Student: The target is a bacterial addiction module antidote protein, with this sequence: MNSGTSRPHDEAVVEMLKADPEFANEYLAVALEQADQPGGQQALLAALRHIAEAQGMSAVAERAGMPRESLYRALSPRGNPTLKTWLAVLNATGLHLSVVRPH

The starting binder is: DIEIKIINETIEVNVKGRRKKIPVRIYILKTEEDGKKHIYIFIVYGGKMKFLQIDDDDVDDDIIDKIIEFYLEKIKKELA

Predicted structure:
């Protein structure tokens, strides 16, 4: 039974992330560059959700030390995760934030 | 079936009479599920990403290359 459908873009992103995990760096970097634009925070949250989906939500939740339902809620379109939750999920997906000066 | 190709390019953009080289990375994802073929292209440049979907069964690699070149020209105009 289909409980829902993904948009073609989102489906392609998840497939790309599964096939080349290093695409996650490019995808997240683009979302971070535009996070201060209208809708940018939602796009940033969606980018992390797609990365987690590509690795498996249950596996990511276990590595992040939270229940699967909590991860789903945190990364949902209406989610507003704390900084601590953000960092835990990033670490669970194998990513770290760093600071660079723009040119 | 999943096939990935990554192309690294450099495009030249004229900004106020100066030539500027912008790195571009192109990801081509070809998938086939239930006999349906999909081609997805992600073009990453300067902290931006363009997404293209090609759902035409008659598209070969030569046509894909021409489509990419067309969009690289559009990006040059955007950045100029």
């Amino acid at each position: 039974m289909n409980s829902g459908t993904s948009r073609p873009h989102d489906e392609a992103v998840v497939e790309m992330l599964k096939a080349d995990p290093e695409f996650a760096n490019e995808y997240l970097a683009v979302a971070l560059e535009q996070a201060d634009q209208p809708g940018g925070q939602q796009a940033l949250l969606a980018a992390l959700r797609h990365i987690a989906e590509a690795q498996g939500m249950s596996a990511v939740a276990e590595r992040a030390g939270m229940p699967r339902e909590s991860l789903y809620r945190a990364l949902s379109p209406r989610g507003n995760p704390t900084l601590k939750t953000w960092l835990a999920v990033l670490n669970a997906t194998g990513l770290h934030l760093s600071v660079v000066r723009p040119h | 079936d999943i096939e990935i190709k990554i192309i690294n390019e450099t495009i030249e953009v004229n900004v106020k009479g100066r030539r500027k080289k912008i790195p571009v990375r192109i990801y081509i994802l070809k998938t086939e599920e239930d006999g349906k073929k999909h081609i997805y292209i992600f073009i990453v440049y300067g902290g931006k990403m363009k997404f293209l979907q090609i759902d035409d069964d008659d598209v070969d690699d030569d046509i894909i290359d021409k489509i990419i070149e067309f969009y690289l020209e559009k990006i040059k105009k955007e950045l100029a």

Every structure and outcome here is a computed prediction, not a laboratory measurement.

The first step makes the binder substitutions I4->V and F51->L. I4 rests on the target's M16 and A19, and F51 on its H9 and A12. What happens?

Tutor: Computed binding holds level, so the starting design remains the incumbent, the best so far. V4 keeps only target M16, and L51 only H9. The contacts given up by these smaller side chains seem to matter little.

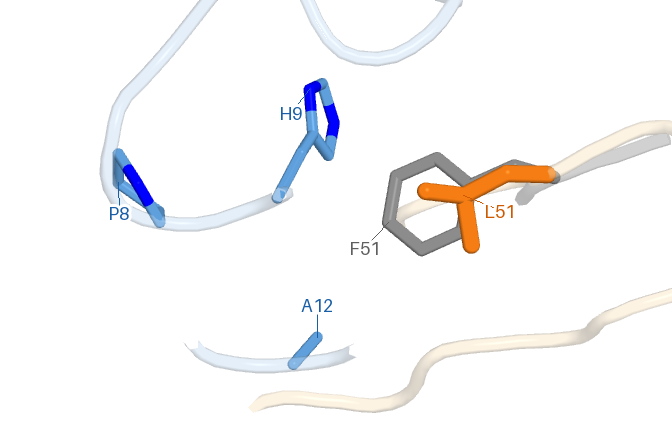
F51->L near target H9 and A12, with the old side chain gray, the new one orange and target residues blue. Only one of the repeated predictions is pictured each time, with dashes for its possible hydrogen bonds; some don't hold up in repeat predictions, and the text doesn't count them.

Student: What about I6->M, Y27->H and F51->Y? I6 grazes target D20, the binder's Y27 lies against target M16, F23 and E26, and F51 meets H9 and A12.

Tutor: Predicted binding is about the same, and the incumbent stays. M6 finds no lasting partner, and Y51 touches target H9. H27 keeps target M16 and F23 and hydrogen-bonds to E26, so this smaller ring may do much of tyrosine's job.

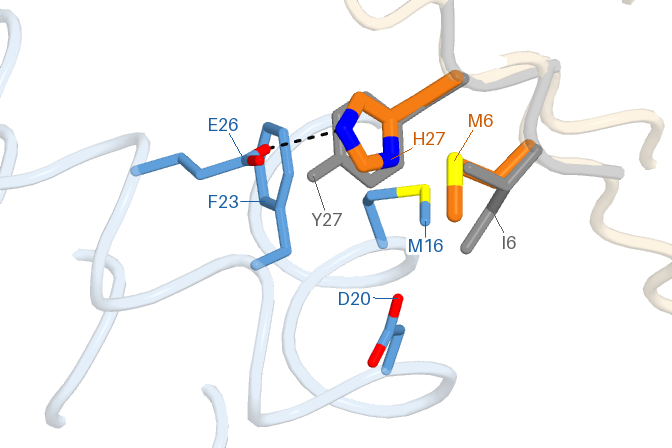
Y27->H and I6->M with target M16, D20, F23 and E26.

Student: Next, F51->Y is paired with V44->F. V44, on the binder's third strand, only just reaches target E26 and V30.

Tutor: Computed binding goes up sharply, and both substitutions carry forward. F44 spreads over the target's helical F23, E26, Y27 and V30, while Y51 touches H9. The phenyl ring probably covers a largely nonpolar patch that valine was too short for, though it isn't tested alone.

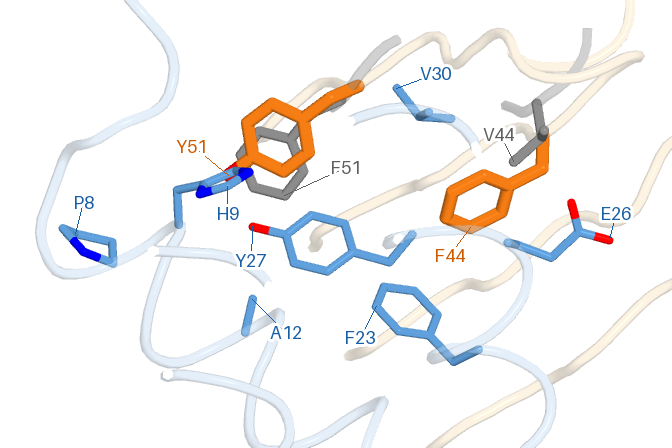
V44->F and F51->Y with target H9, F23, E26, Y27 and V30.

Student: Now E33->D, K36->R and F42->W. The binder's E33 and K36 have no steady partners, while F42 sits on target A12, V13, M16 and F23.

Tutor: This becomes the incumbent, as computed binding goes up. W42 keeps those contacts and adds a hydrogen bond to target H9, something an indole can offer and a phenyl ring cannot. D33 forms a salt bridge with target R7, and R36 stays free. Either new bond could be helping.

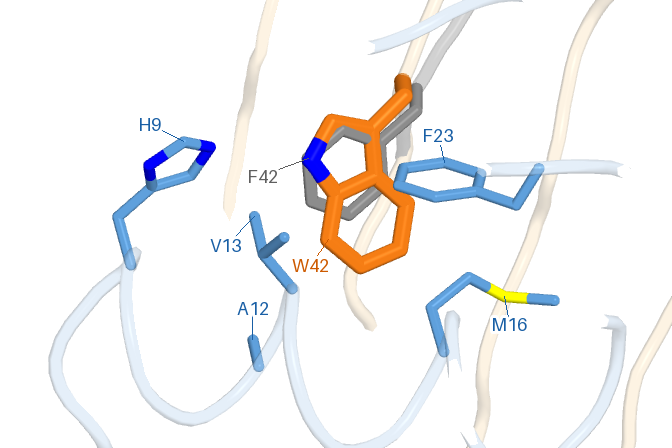
F42->W among target H9, A12, V13, M16 and F23.

Student: How about G47->I, Y51->L and D55->Q? G47, in a loop, brushes target V30, E33 and Q34; Y51 lies on H9, and D55 skims S6.

Tutor: Down goes computed binding, and the incumbent stands. I47 reaches target E33, L51 still meets H9, and Q55 touches nothing consistently. The binder's W42 and D33 lose their bonds to target H9 and R7, which may explain the decline.

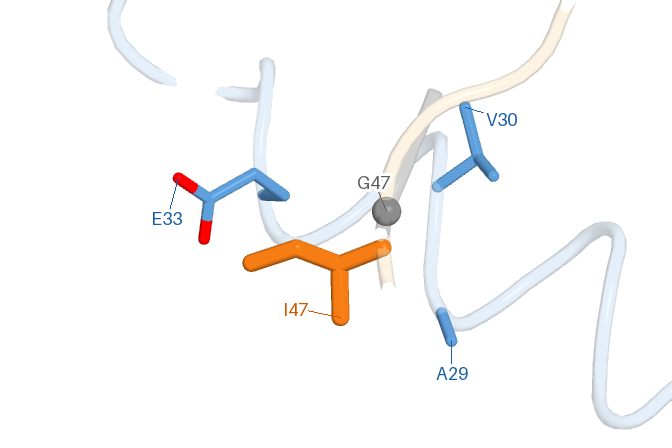
G47->I beside target A29, V30 and E33.

Student: Suppose we take Y27->H with D33->N. The binder's Y27 now covers target M16 and F23, and D33 pairs with R7.

Tutor: Computed binding goes down, so neither is kept. H27 holds the same partners, but uncharged N33 lets go of target R7, and the binder's Y40 and Q53 lose R7 and S6. Since histidine was tolerated earlier, a looser hold on the target's N-terminal loop is the likelier cause.

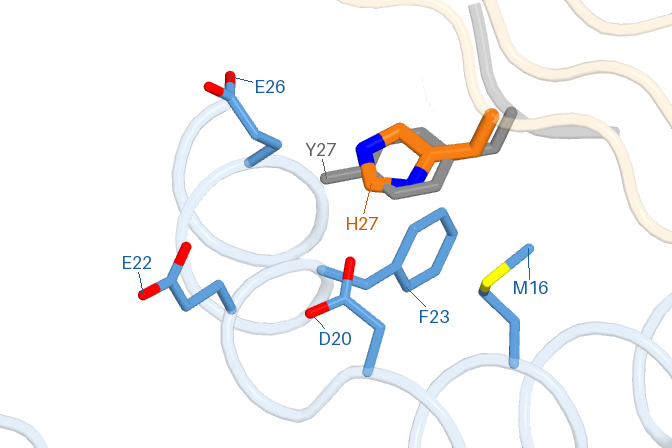
Y27->H near target M16, F23 and E26.

Student: And R25->M, L29->F and D33->N? These second-strand residues touch target E26, M16 and R7, respectively.

Tutor: The set is dropped after a steep fall in computed binding. No reliable placement emerges, so there are no new contacts to read. Removing charges that complement target E26 and R7 could hurt, as could crowding M16 with a ring.

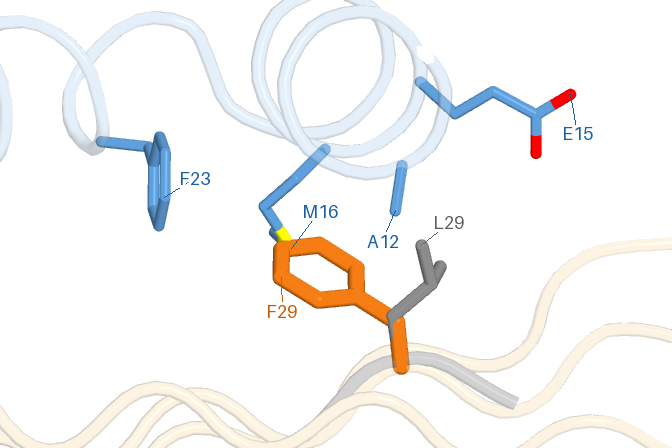
L29->F near target A12, E15 and M16, with the variant overlaid on the incumbent's pose.

Student: What of L29->Q and D33->E, again replacing the partners of target M16 and R7?

Tutor: Predicted binding hardly moves, leaving the incumbent in place. Q29 lies against target A12 and M16 and hydrogen-bonds to A12's backbone. The binder's E33 misses target R7, and W42 loses its bond to H9. Glutamine may compensate, but neither lost bond looks indispensable.

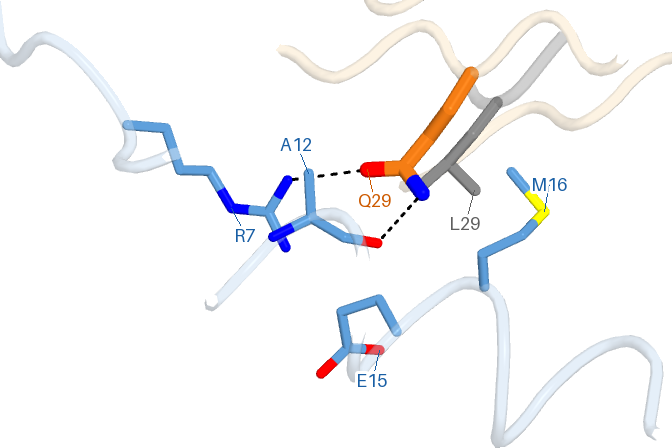
L29->Q with target R7, A12, E15 and M16.

Student: Then W42->F and Y51->F. Both old rings meet target H9, W42 through a hydrogen bond, and W42 also covers A12, V13, M16 and F23.

Tutor: Computed binding goes down a long way, and the old rings stay. The phenylalanines keep the packing partners, but the hydrogen bond disappears, as does binder D33's salt bridge. Ring size or polar groups may matter here, though the contacts don't fully explain so large a loss.

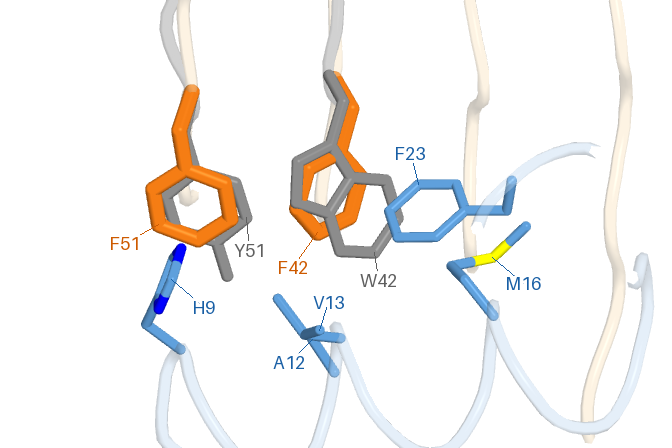
W42->F and Y51->F with target H9, A12, V13, M16 and F23.

Student: Next come T31->E and G46->A. T31 is at the edge of contact with target R7, and G46, in a loop, has no regular partner.

Tutor: Both join the incumbent, because computed binding goes up. E31 lies along target R7 and takes over the salt bridge from the binder's D33, while A46 makes no steady contact. Glutamate plausibly suits arginine in both length and charge, although alanine might also stiffen the binder's loop.

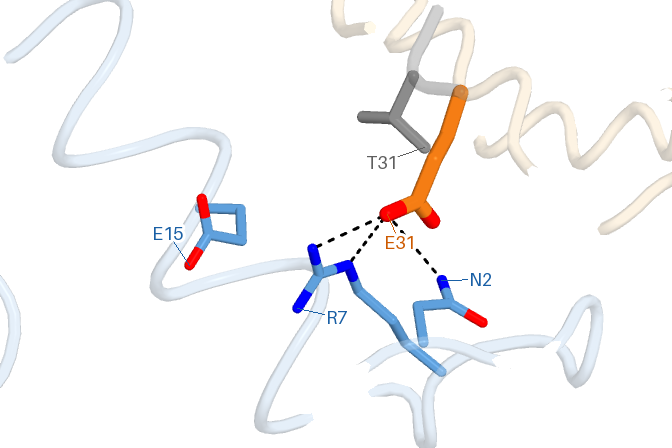
T31->E near target N2, R7 and E15.

Student: What do E31->K, M49->N and Y51->H do? E31 holds target R7, M49 rests on V30, and Y51 on H9.

Tutor: They send computed binding far down and are discarded. K31 pairs with target E11 instead of R7, while N49 and H51 keep the old partners. Lysine is probably repelled by arginine, and polar asparagine is likely a poor cover for valine.

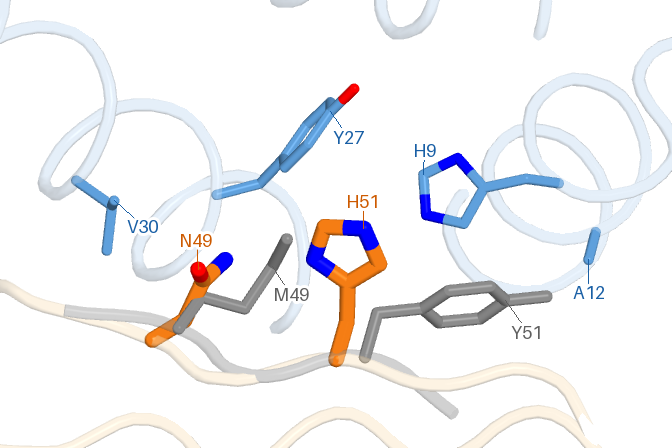
M49->N and Y51->H with target H9, A12, Y27 and V30.

Student: Consider L29->I and E31->V. L29 currently touches target E15 and M16, and E31 is paired with R7.

Tutor: There is a large drop in computed binding, so the incumbent is unchanged. The binder shifts, with I29 on target A12 and M16 and V31 on A12, and its R25 and Y27 leave target E26. Valine cannot form a salt bridge, so an anchor at R7 may have been lost.

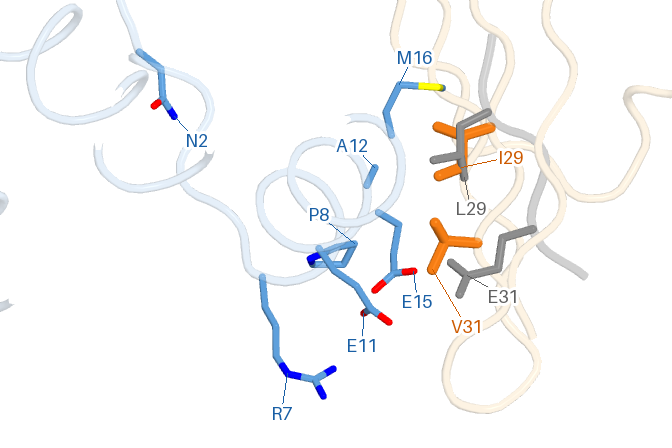
L29->I and E31->V near target R7, A12, E15 and M16.

Student: What about Y27->L and G47->A? The binder's Y27 spans target M16, F23 and E26, and G47 lightly touches V30, E33 and Q34.

Tutor: Computed binding goes down heavily, with no dependable pose, and neither is retained. Position 27 may need a flat ring, since histidine could serve there, or the loop may need glycine's flexibility. This pair cannot separate the two.

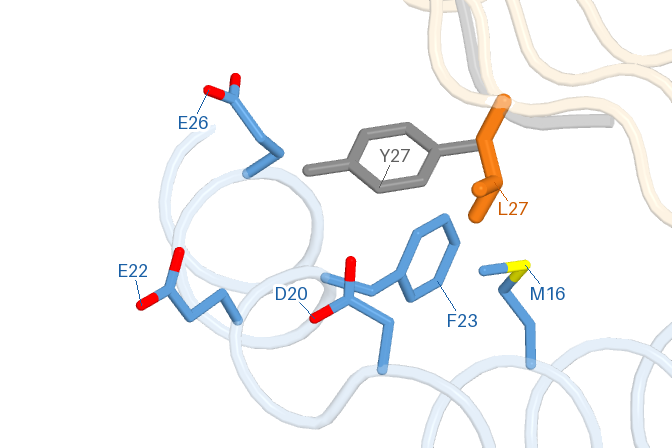
Y27->L near target M16, F23 and E26, with the variant overlaid on the incumbent's pose.

Student: Now I6->V, N8->D and K20->R. I6 grazes target D20, while the binder's N8 and K20 make no sustained contact.

Tutor: Up goes computed binding, and the substitutions carry forward. V6 still grazes target D20, and D8 and R20 remain out of contact. Elsewhere, the binder's R25 regains a salt bridge to target E26. That may help, but the substituted residues' own contacts don't explain the gain.

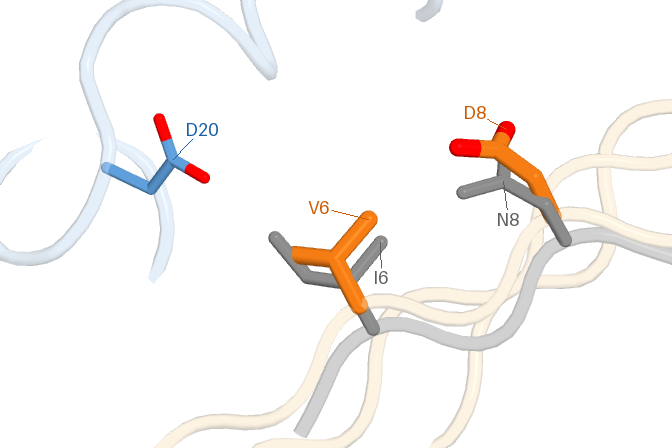
I6->V and N8->D with target D20.

Student: And W42->L with Y51->G? W42 bonds to target H9 and covers A12, V13, M16 and F23, while Y51 leans on H9.

Tutor: The incumbent survives, as computed binding goes down steeply and the binder finds no convincing position. Removing both rings probably strips much of the cover from this target helix, and glycine may also weaken the binder's strand.

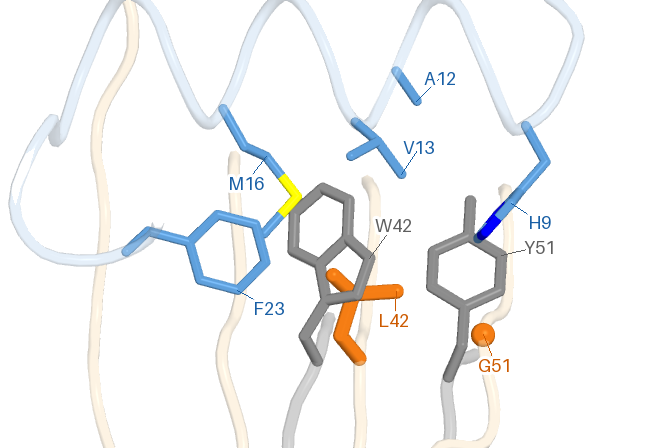
W42->L and Y51->G with target H9, A12, V13, M16 and F23.

Student: How do E32->I and V59->A fare? Neither old residue has a steady hold on the target.

Tutor: Predicted binding is essentially unchanged, and they aren't adopted. Neither new side chain engages the target, which probably explains it. The binder's D33 gains a hydrogen bond to target G4's backbone, without evident benefit.

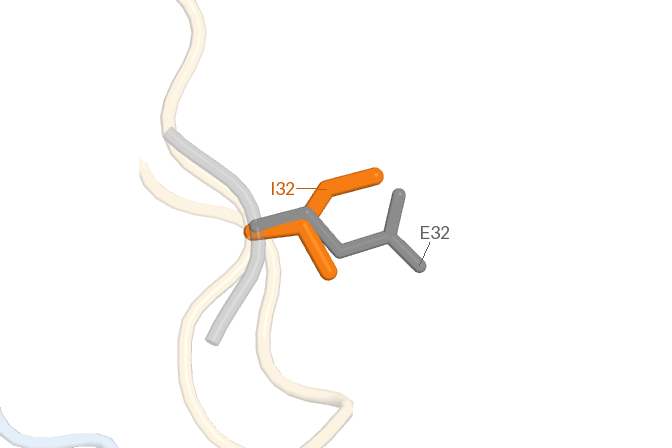
E32->I, with no target residue close enough to be drawn.

Student: What about W42->Y and F44->L? W42 spans the target from H9 to F23, and F44 covers F23, E26, Y27 and V30.

Tutor: Computed binding goes far down, and both are set aside. The complex has no trustworthy pose. Each replacement is smaller, so the pair probably leaves the nonpolar surface around target F23 poorly covered.

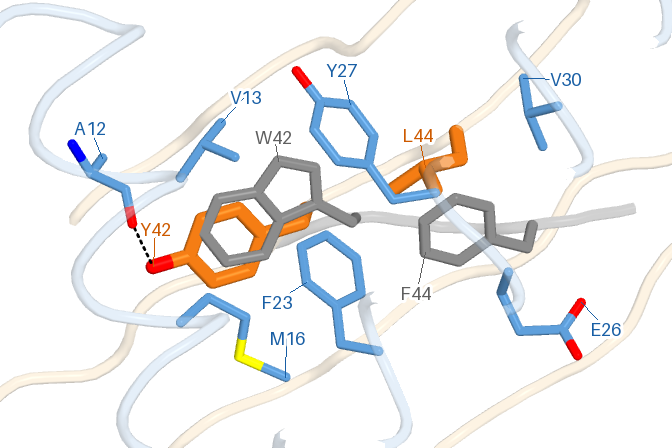
W42->Y and F44->L with target M16, F23, Y27 and V30.

Student: Take D34->N, F44->W and G47->R. D34 skims target S3, F44 sits on the patch from F23 to V30, and G47 brushes V30, E33 and Q34.

Tutor: Computed binding goes down sharply, again without a credible pose, so the incumbent holds. Tryptophan may be too bulky where phenylalanine fits, or arginine may disturb the loop; the blame can't be assigned.

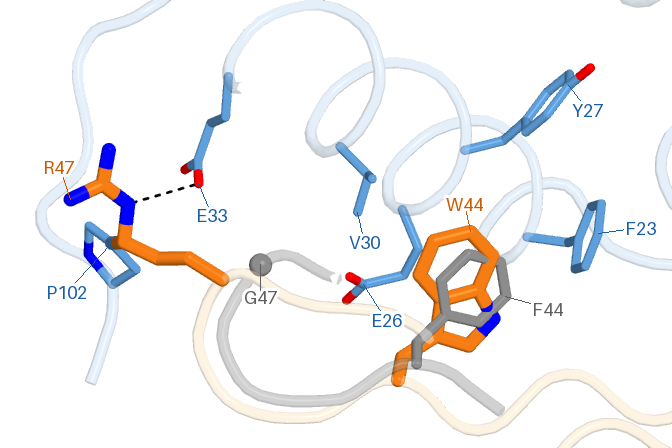
F44->W and G47->R with target F23, Y27, V30 and E33.

Student: And G47->K with M49->I? G47 has that same light touch, and M49 rests on target V30.

Tutor: The pair is not kept, since computed binding goes down. K47 lies against target E33 without forming a salt bridge, and I49 still meets V30. The contacts offer no clear cause, but every variant replacing G47 has fared worse, hinting that the loop prefers glycine.

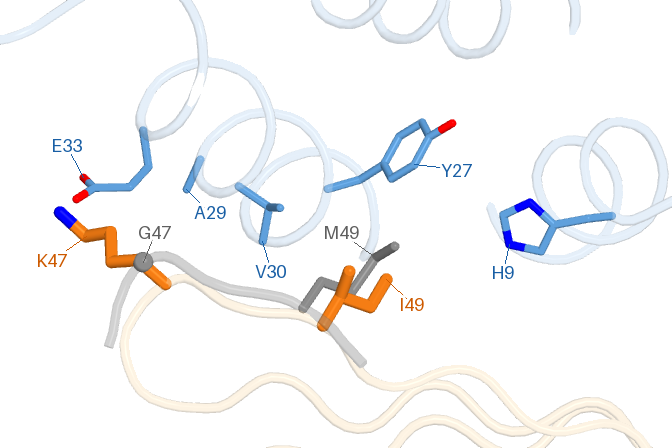
G47->K and M49->I near target Y27, V30 and E33.

Student: Which design is best overall?

Tutor: The incumbent formed by I6->V, N8->D and K20->R, which also inherits V44->F, F51->Y, E33->D, K36->R, F42->W, T31->E and G46->A. Its predicted binding is far above the start's, with a confidently modelled interface. Its sequence is: DIEIKVIDETIEVNVKGRRRKIPVRIYILKEEDDGRKHIYIWIFYAGKMKYLQIDDDDVDDDIIDKIIEFYLEKIKKELA

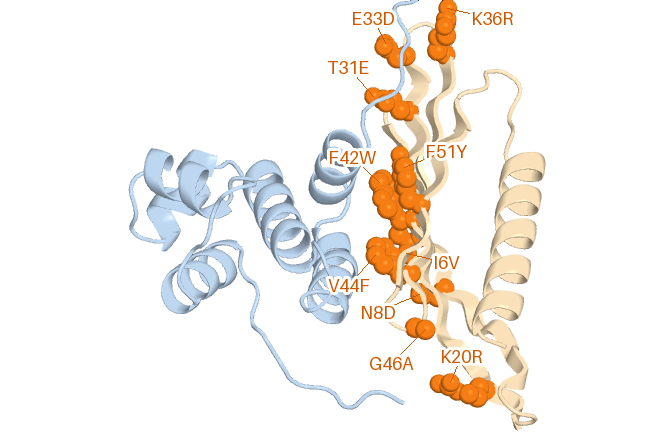
The final complex, with the target pale blue, the binder pale orange and side chains that differ from the start as orange spheres.

Student: So what does this target want from a binder?

Tutor: The predictions favor a sheet that lays aromatic rings across the target's helices. The binder's W42 covers target A12, V13, M16 and F23 and hydrogen-bonds to H9, while F44 covers the patch from F23 to V30. Around them, the binder does well with Y27 on target M16 and F23, Y51 on H9, and M49 on V30.

At the edges, the predictions favor complementary charges: binder E31 against target R7, and R25 against E26. The binder's H38, Y40 and Q53 add hydrogen bonds to the target's N-terminal loop.

They disfavor shrinking W42, resizing F44, putting a positive or nonpolar residue in place of E31, and replacing G47. These substitutions all came in combinations, so each single preference remains an inference.